The target is a tail assembly protein.

Target sequence: MTTNSPVVVTMKDIRACKMCSGGTRDFFRRHNMDWSKFLAEGLPEEQFIATGDAMAMQVVNKARERHGR

Starting nanobody binder, numbered sequentially along the chain: QVQLVESGGGSVQPGESLRLSCQASGRISSFIAMAWYRQAPGKQRELVARILSSGSTMYGDSAWGRFTISRDNTRNTVYLQMTSLNVEDTAVYYCNGVRYRGSSYTGIDQYWGRGTQVTVSS

Folding the sequences together gives this model.
């Protein structure tokens, strides 16, 4: 059975993009993205894509690669 | 490409309500997300509300349960219902949309309206 669940972005994907944690936390605050939930379980790619941010899309692409997509 | 045009801004007194509209020239059902941002003089632009294609909504700290984002795909319009306005809500309000570039899902396009002024003063 093939699931169509969205790719979940985690800190692994942030690190794969070599982004600093300070800038990432500020980005989360500006977009009302839950930092604590992200650290605990990640966030669905849709939230990152919805920001329209080019760096957020880079992170999404790393997450997709990690999931074989 | 797609144009986003805001309307409904104006001058109101504290405690009053306004409803902002954002009309898209293309189908908003193709957007991953649509949002309202605002920028007050001397401040950074901040997220007010976002609605995802799923219908899920997200609100910035400034909304405080006073604002509601909604969409009408038939009219290609996104709304921001603002209630209990106060002077700190004075800003230019911008409509924003994000969608995939083409059918590949690897690129995204972001669209901004030119803004509509909301002024709250006694």
């Amino acid at each position: 059975m093939t699931t169509n669940s969205p790719v979940v972005v985690t800190m692994k994907d942030i690190r794969a993009c070599k982004m600093c944690s300070g800038g990432t936390r500020d980005f989360f605050r500006r977009h009302n993205m839950d930092w604590s939930k992200f650290l605990a379980e990640g966030l669905p790619e849709e939230q990152f894509i919805a920001t329209g941010d080019a760096m957020a899309m880079q992170v999404v692409n790393k997450a997709r690669e990690r999931h074989g997509r | 490409q797609v144009q986003l045009v805001e309307s409904g801004g104006g001058s109101v007194q504290p405690g009053e309500s306004l409803r902002l509209s954002c009309q898209a020239s293309g189908r908003i059902s193709s957007f991953i997300a649509m949002a309202w941002y605002r920028q007050a003089p001397g401040k950074q632009r901040e997220l007010v509300a976002r609605i995802l294609s799923s219908g899920s909504t997200m609100y910035g700290d400034s909304a405080w349960g006073r604002f509601t984002i909604s969409r009408d795909n038939t009219r290609n319009t996104v709304y921001l219902q603002m209630t209990s306005l106060n002077v700190e809500d004075t800003a230019v309000y911008y409509c924003n949309g994000v969608r995939y570039r083409g059918s590949s899902y690897t690129g995204i396009d972001q669209y901004w309206g030119r803004g509509t002024q909301v002024t709250v003063s006694s």

All structures and effects described here come from computation, and none has been measured in an experiment.

## Candidate 1: Leu52Phe

Leu52Phe, in the binder's CDR2, is predicted to stabilize the complex. Leucine only grazes the target's helical residues Glu46 and Ala50, whereas the broader phenyl ring packs against both, probably filling space that was left open. The binder's framework also gains hydrogen bonds, from Tyr37 to target His31 and from Gln44 to target Arg29. This design becomes the incumbent.

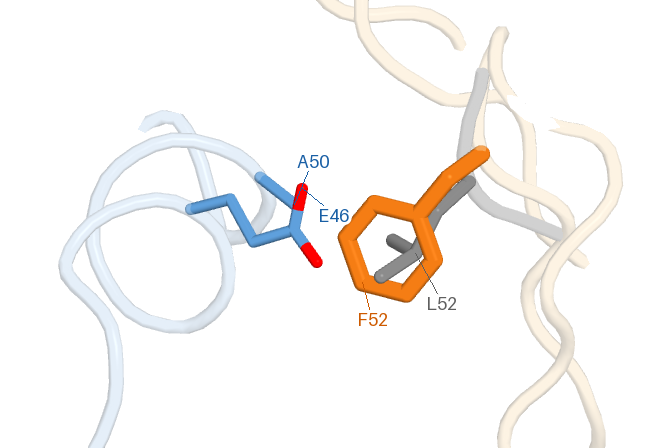
Leu52Phe beside target Glu46 and Ala50, with the old side chain in gray, the new one in orange and target residues in blue. Only one of the repeated predictions is pictured each time, with dashes for its possible hydrogen bonds; the text follows the consensus of the predictions, so the two can differ.

## Candidate 2: Arg50Ser, Val98Met and Ile108Met

With Arg50Ser in CDR2 and Val98Met and Ile108Met in CDR3, the design ranks far worse. In the incumbent, binder Arg50 hydrogen-bonds to the backbone of target Ala50, while Val98 packs against target Ala50 and Gly52, and Ile108 against target Gly52 and Met57. The candidate has no reliable modelled pose, and no single mutation can be blamed.

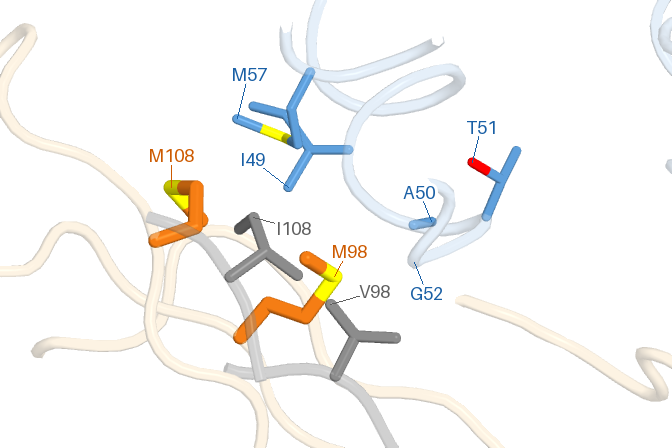
Val98Met and Ile108Met with target Ile49, Ala50, Thr51, Gly52 and Met57.

## Candidate 3: Thr106His

Thr106His in CDR3 leaves predicted binding essentially unchanged. Threonine brushes target Met57, Asn61 and Arg64, and histidine brushes only the first two. Neither side chain appears to contribute much, and the incumbent stays.

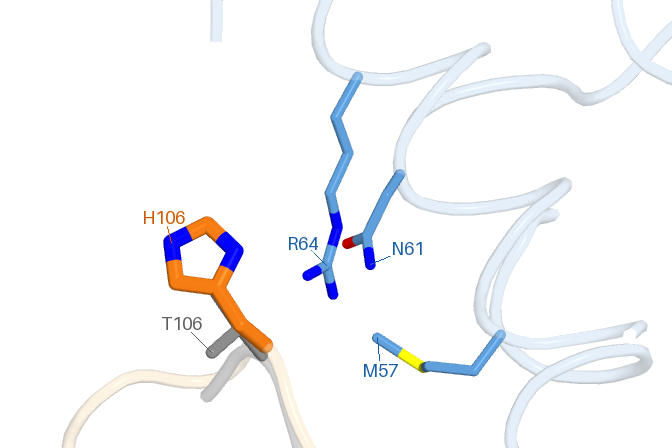
Thr106His near target Met57, Asn61 and Arg64.

## Candidate 4: Phe52Met

The Phe52Met candidate ranks about level with the incumbent. Methionine still packs against target Ala50, although packing on target Glu46 disappears, as does that of binder Met58 on target Gln47. A hydrophobic group that reaches Ala50 may therefore matter more than aromaticity. Phe52 is retained.

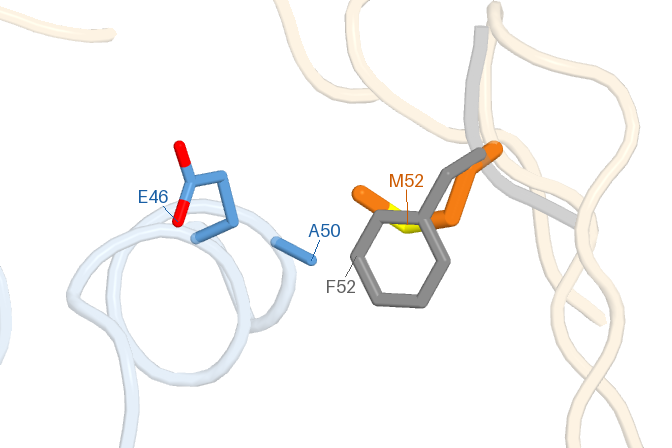
Phe52Met beside target Glu46 and Ala50.

## Candidate 5: Ser54Asp

Predicted binding is about the same after Ser54Asp in CDR2. Neither residue makes a lasting contact with the target, so the added negative charge presumably has nothing to attract or repel. The mutation is not kept.

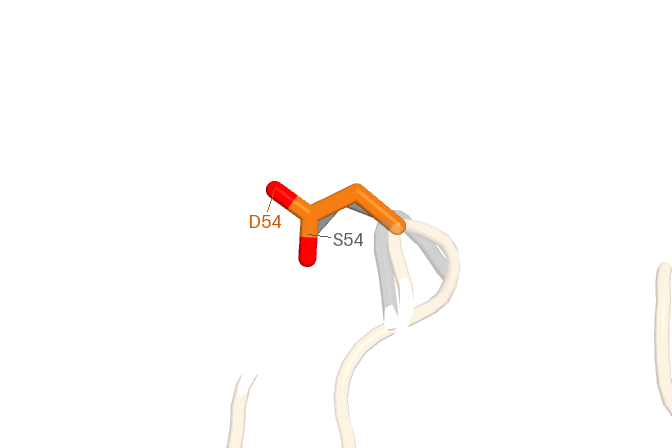
Ser54Asp, with no target residue close enough to be drawn.

## Candidate 6: Tyr100Thr

Tyr100Thr in CDR3 is predicted to destabilize the complex. Tyrosine hydrogen-bonds to Arg64 on a target helix, while threonine merely skims target Ile49. The backbone hydrogen bond from binder Tyr105 to Arg64 goes too. Threonine has a hydroxyl of its own, but is probably too short to deliver it to the arginine.

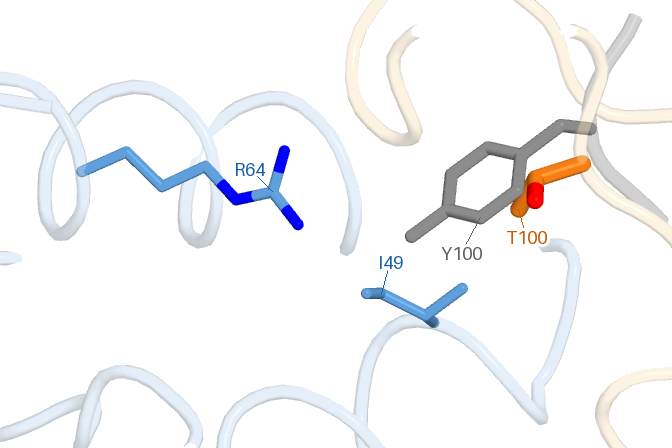
Tyr100Thr with target Ile49 and Arg64.

## Candidate 7: Met58Ile

Met58Ile in CDR2 greatly reduces predicted binding. Methionine packs against target Gln47, and isoleucine keeps that contact while adding target Asn32. The contacts do not explain the loss, though a side chain that branches next to the backbone may fit less comfortably than flexible methionine.

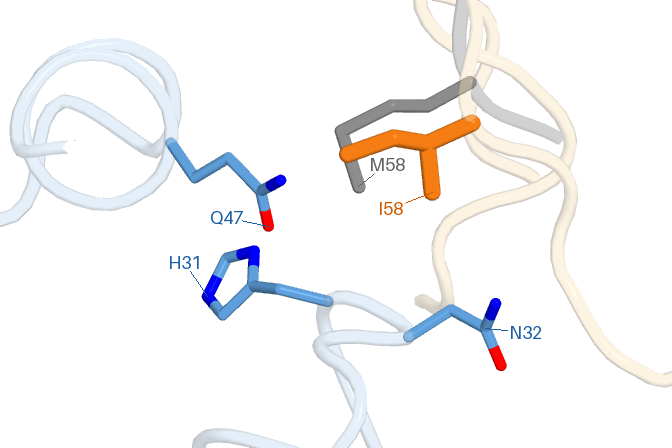
Met58Ile among target His31, Asn32 and Gln47.

## Candidate 8: Val98Ile

The Val98Ile candidate ranks far worse. Valine lies against target Ala50 and Gly52, but isoleucine keeps only Ala50. Binder Tyr105 also trades its backbone hydrogen bond to target Arg64 for packing. Because glycine has no side chain, a partner can sit very close to it, and one extra carbon may be enough to disturb that fit.

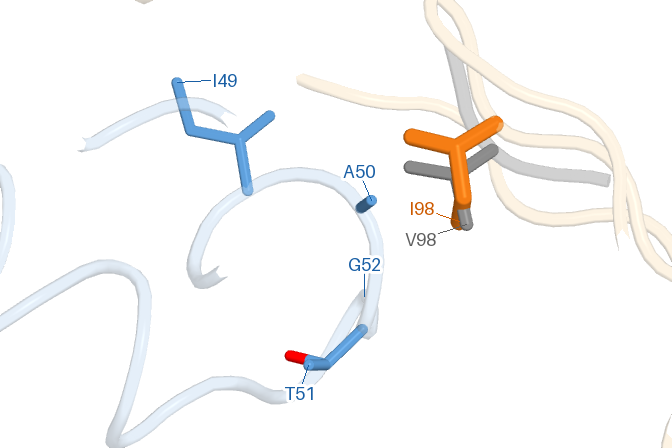
Val98Ile beside target Ile49, Ala50, Thr51 and Gly52.

## Candidate 9: Tyr100Leu

Predicted binding is reduced by Tyr100Leu. Like threonine, leucine makes only a glancing contact with target Ile49, and the hydrogen bonds to target Arg64 from binder position 100 and the Tyr105 backbone both vanish. A small polar residue and a hydrophobic one give the same result, suggesting that the site needs tyrosine's reach and hydroxyl together.

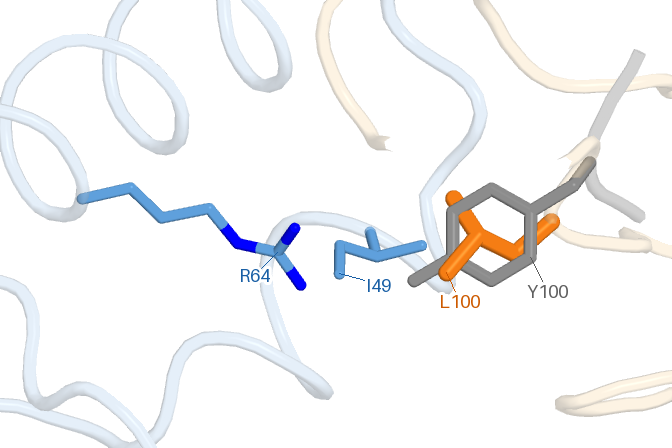
Tyr100Leu with target Ile49 and Arg64.

## Candidate 10: Met58Ser

With Met58Ser, the design ranks worse. Methionine's packing on target Gln47 is lost, and serine finds no steady partner. Shortness may be the problem here, but isoleucine reaches Gln47 and fares worse still, so the shape of the side chain seems to count as well.

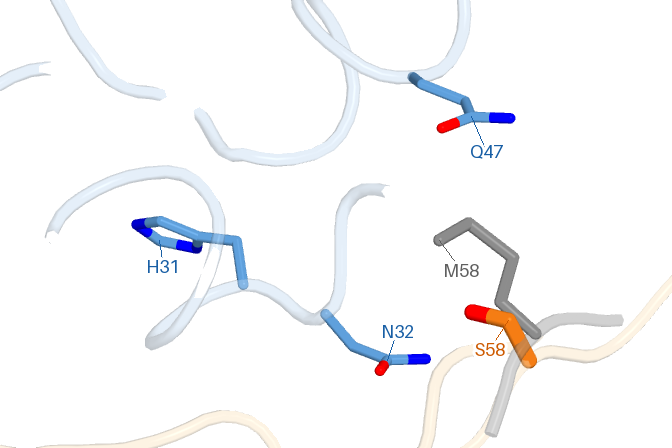
Met58Ser with target His31, Asn32 and Gln47.

## Candidate 11: Val98Tyr

Val98Tyr is predicted to destabilize the complex severely. Valine fits against target Ala50 and Gly52, whereas the tyrosine variant cannot be placed on the target with confidence. Together with the isoleucine result, this suggests that there is little spare room at binder position 98.

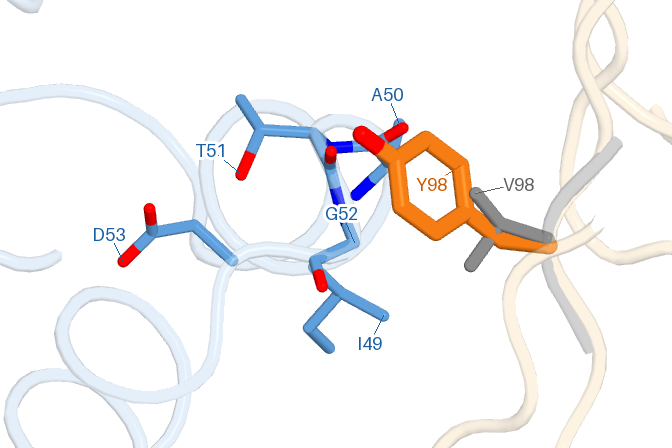
Val98Tyr laid onto the earlier design's pose, with target Ile49, Ala50, Thr51, Gly52 and Asp53.

## Candidate 12: Gln110Asn

Gln110Asn in CDR3 improves predicted binding. In the incumbent, glutamine packs against target Gly52 but lacks the hydrogen bond to its backbone seen in the starting design. Asparagine makes both contacts. One methylene shorter, it plausibly holds its amide at a better distance from this target loop. The new incumbent carries Phe52 and Asn110.

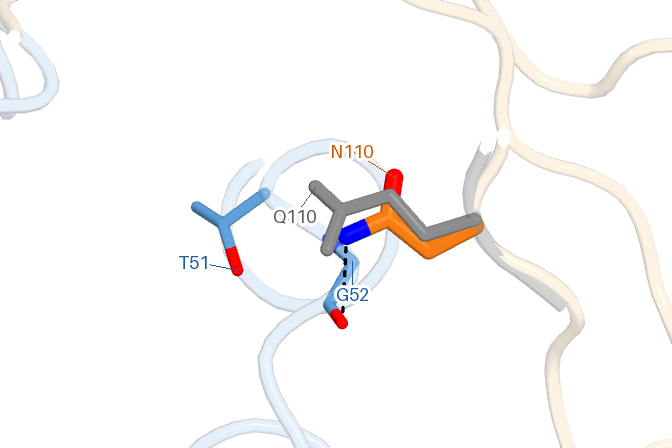
Gln110Asn beside target Thr51 and Gly52.

## Candidate 13: Ala33Ser, Met58Leu and Ile108Phe

Combining Ala33Ser in CDR1 with Met58Leu and Ile108Phe gives a design that ranks far worse. Serine packs on target Ala50 as alanine does. Leucine gives up target Gln47 and only grazes target His31 and Asn32. Phenylalanine adds target Asp53 to the Gly52 and Met57 contacts, and binder Tyr100 gains packing on target Ile49. Losing Met58 is a plausible cause, given the earlier candidates, but the three effects cannot be separated.

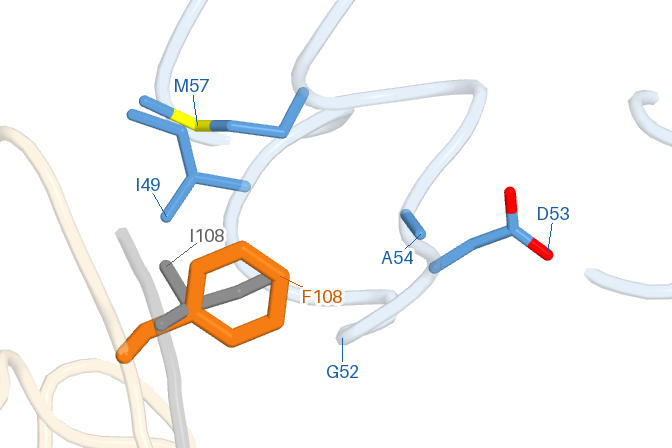
Ile108Phe with target Ile49, Gly52, Asp53, Ala54 and Met57.

## Candidate 14: Ile108Arg

Predicted binding drops sharply with Ile108Arg. Isoleucine packs against target Gly52 and Met57, while the arginine variant yields no dependable pose. A long, charged side chain is probably ill suited to this largely nonpolar patch, even with target Asp53 nearby.

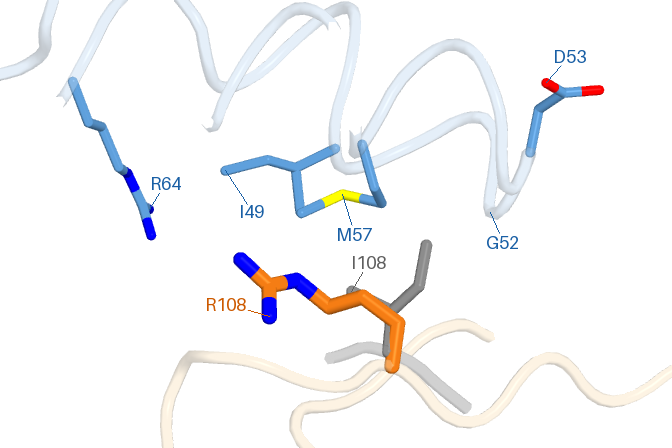
Ile108Arg with target Ile49, Gly52, Asp53, Met57 and Arg64.

## Candidate 15: Phe52Leu, Met58Ile and Gly107Glu

Phe52Leu, Met58Ile and the CDR3 mutation Gly107Glu together are predicted to destabilize the complex greatly. Binder position 52 goes from packing on target Glu46, Gln47 and Ala50 to brushing Glu46 and Ala50. Ile58 leaves target Gln47 and just reaches Asn32, and position 107 has no steady contact before or after.

Binder Tyr100 swaps its bond to target Arg64 for packing on Ile49. New hydrogen bonds from binder Gln44 to target Asp26 and from the Thr106 backbone to target Asn61 do not compensate. Leu52 and Ile58 are each unfavorable in earlier comparisons, so little can be inferred about Glu107.

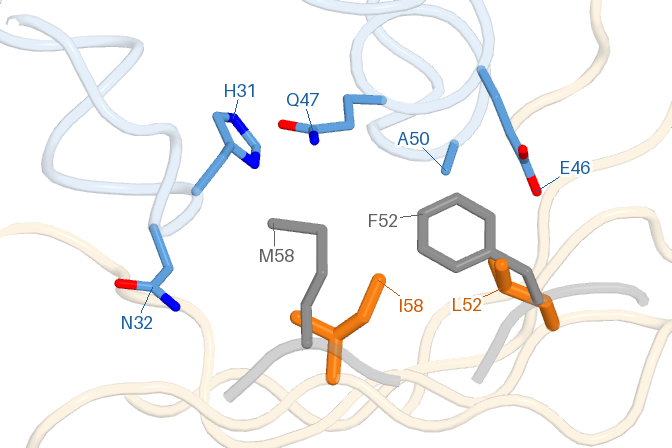
Phe52Leu and Met58Ile with target His31, Asn32, Glu46, Gln47 and Ala50.

## Candidate 16: Tyr59Phe

Tyr59Phe in CDR2 makes no appreciable difference to predicted binding. Both residues hydrogen-bond to target Asn32 through their backbone, which would explain why the hydroxyl is dispensable. The incumbent is unchanged.

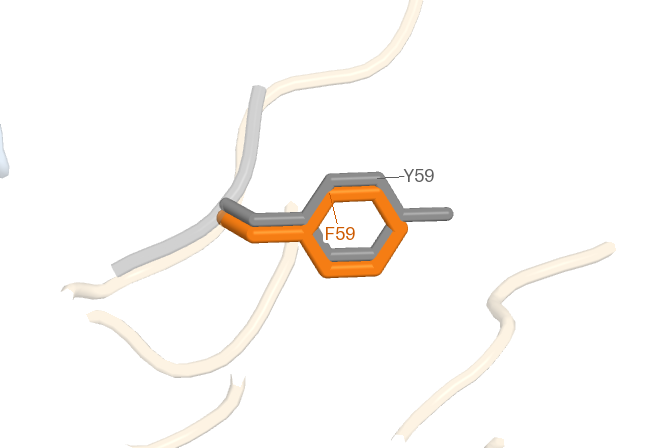
Tyr59Phe, with no target residue near enough to be drawn.

## Candidate 17: Tyr59Val, Tyr105Glu and Ile108Leu

The candidate bearing Tyr59Val, Tyr105Glu and Ile108Leu ranks better. Val59 in CDR2 and Glu105 in CDR3 preserve the backbone hydrogen bonds to target Asn32 and Arg64, respectively. Leu108 keeps target Gly52 and Met57 and also reaches Ile49, and the binder's Thr106 backbone gains a bond to target Asn61.

Broader nonpolar packing may help, as may a negative charge near Arg64, although no salt bridge to it is seen. None of the three mutations is tested alone, and all pass into the new incumbent.

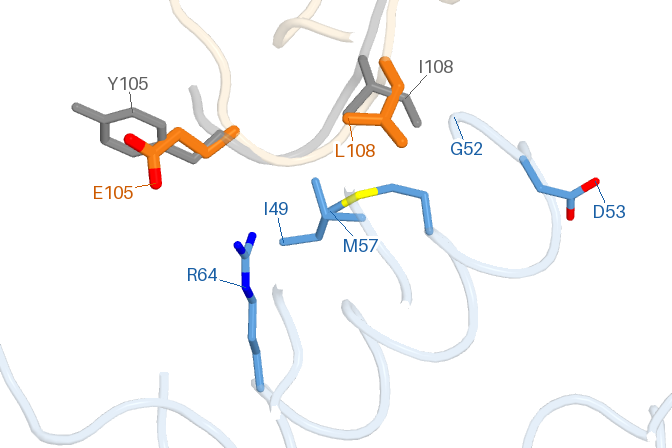
Ile108Leu and Tyr105Glu with target Ile49, Gly52, Asp53, Met57 and Arg64.

## Candidate 18: Thr106His

On this incumbent, Thr106His again leaves predicted binding about where it is. Binder position 106 now hydrogen-bonds to target Asn61, but through its backbone, which histidine supplies as well as threonine does. Thr106 stays.

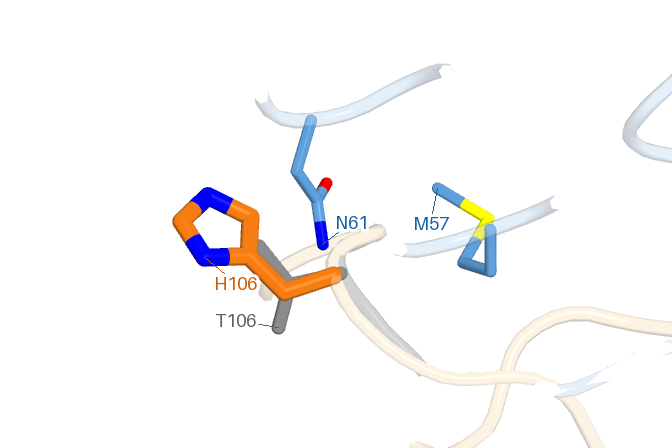
Thr106His near target Met57 and Asn61.

## What the predictions favor

The best design overall is candidate 17, which carries Leu52Phe, Tyr59Val, Tyr105Glu, Ile108Leu and Gln110Asn. It ranks far better than the starting nanobody, and its interface is predicted with confidence.

Final sequence: QVQLVESGGGSVQPGESLRLSCQASGRISSFIAMAWYRQAPGKQRELVARIFSSGSTMVGDSAWGRFTISRDNTRNTVYLQMTSLNVEDTAVYYCNGVRYRGSSETGLDNYWGRGTQVTVSS

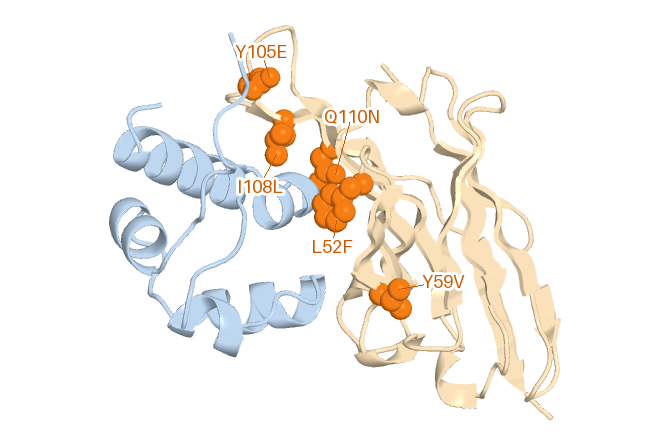
The whole final complex, with the target in pale blue, the binder in pale orange and side chains that differ from the start as orange spheres.

The predictions favor closely fitted, mostly nonpolar cover over target Ile49, Ala50, Gly52 and Met57. On the binder, that means phenylalanine or methionine at 52, a small valine at 98, and leucine or isoleucine at 108. Methionine is preferred at binder position 58, against target Gln47. Binder Ile32, Ala33 and Arg50 also contact target Ile49 or Ala50, but are never varied alone.

Among polar contacts, the predictions favor binder Tyr100 reaching target Arg64 and the short amide of Asn110 bonding to the backbone of target Gly52. Binder positions 59, 105 and 106 bond through their backbones and accept the side-chain changes tried. The framework contributes in the final model too: Tyr37 and Leu47 meet target His31, Gln44 bonds to target Asp26 and Arg29, and Glu46 forms a salt bridge with that arginine.

The changes to avoid in the binder are larger residues at 98, arginine at 108, isoleucine or serine at 58, a return to leucine at 52, and side chains at 100 that cannot hydrogen-bond to target Arg64.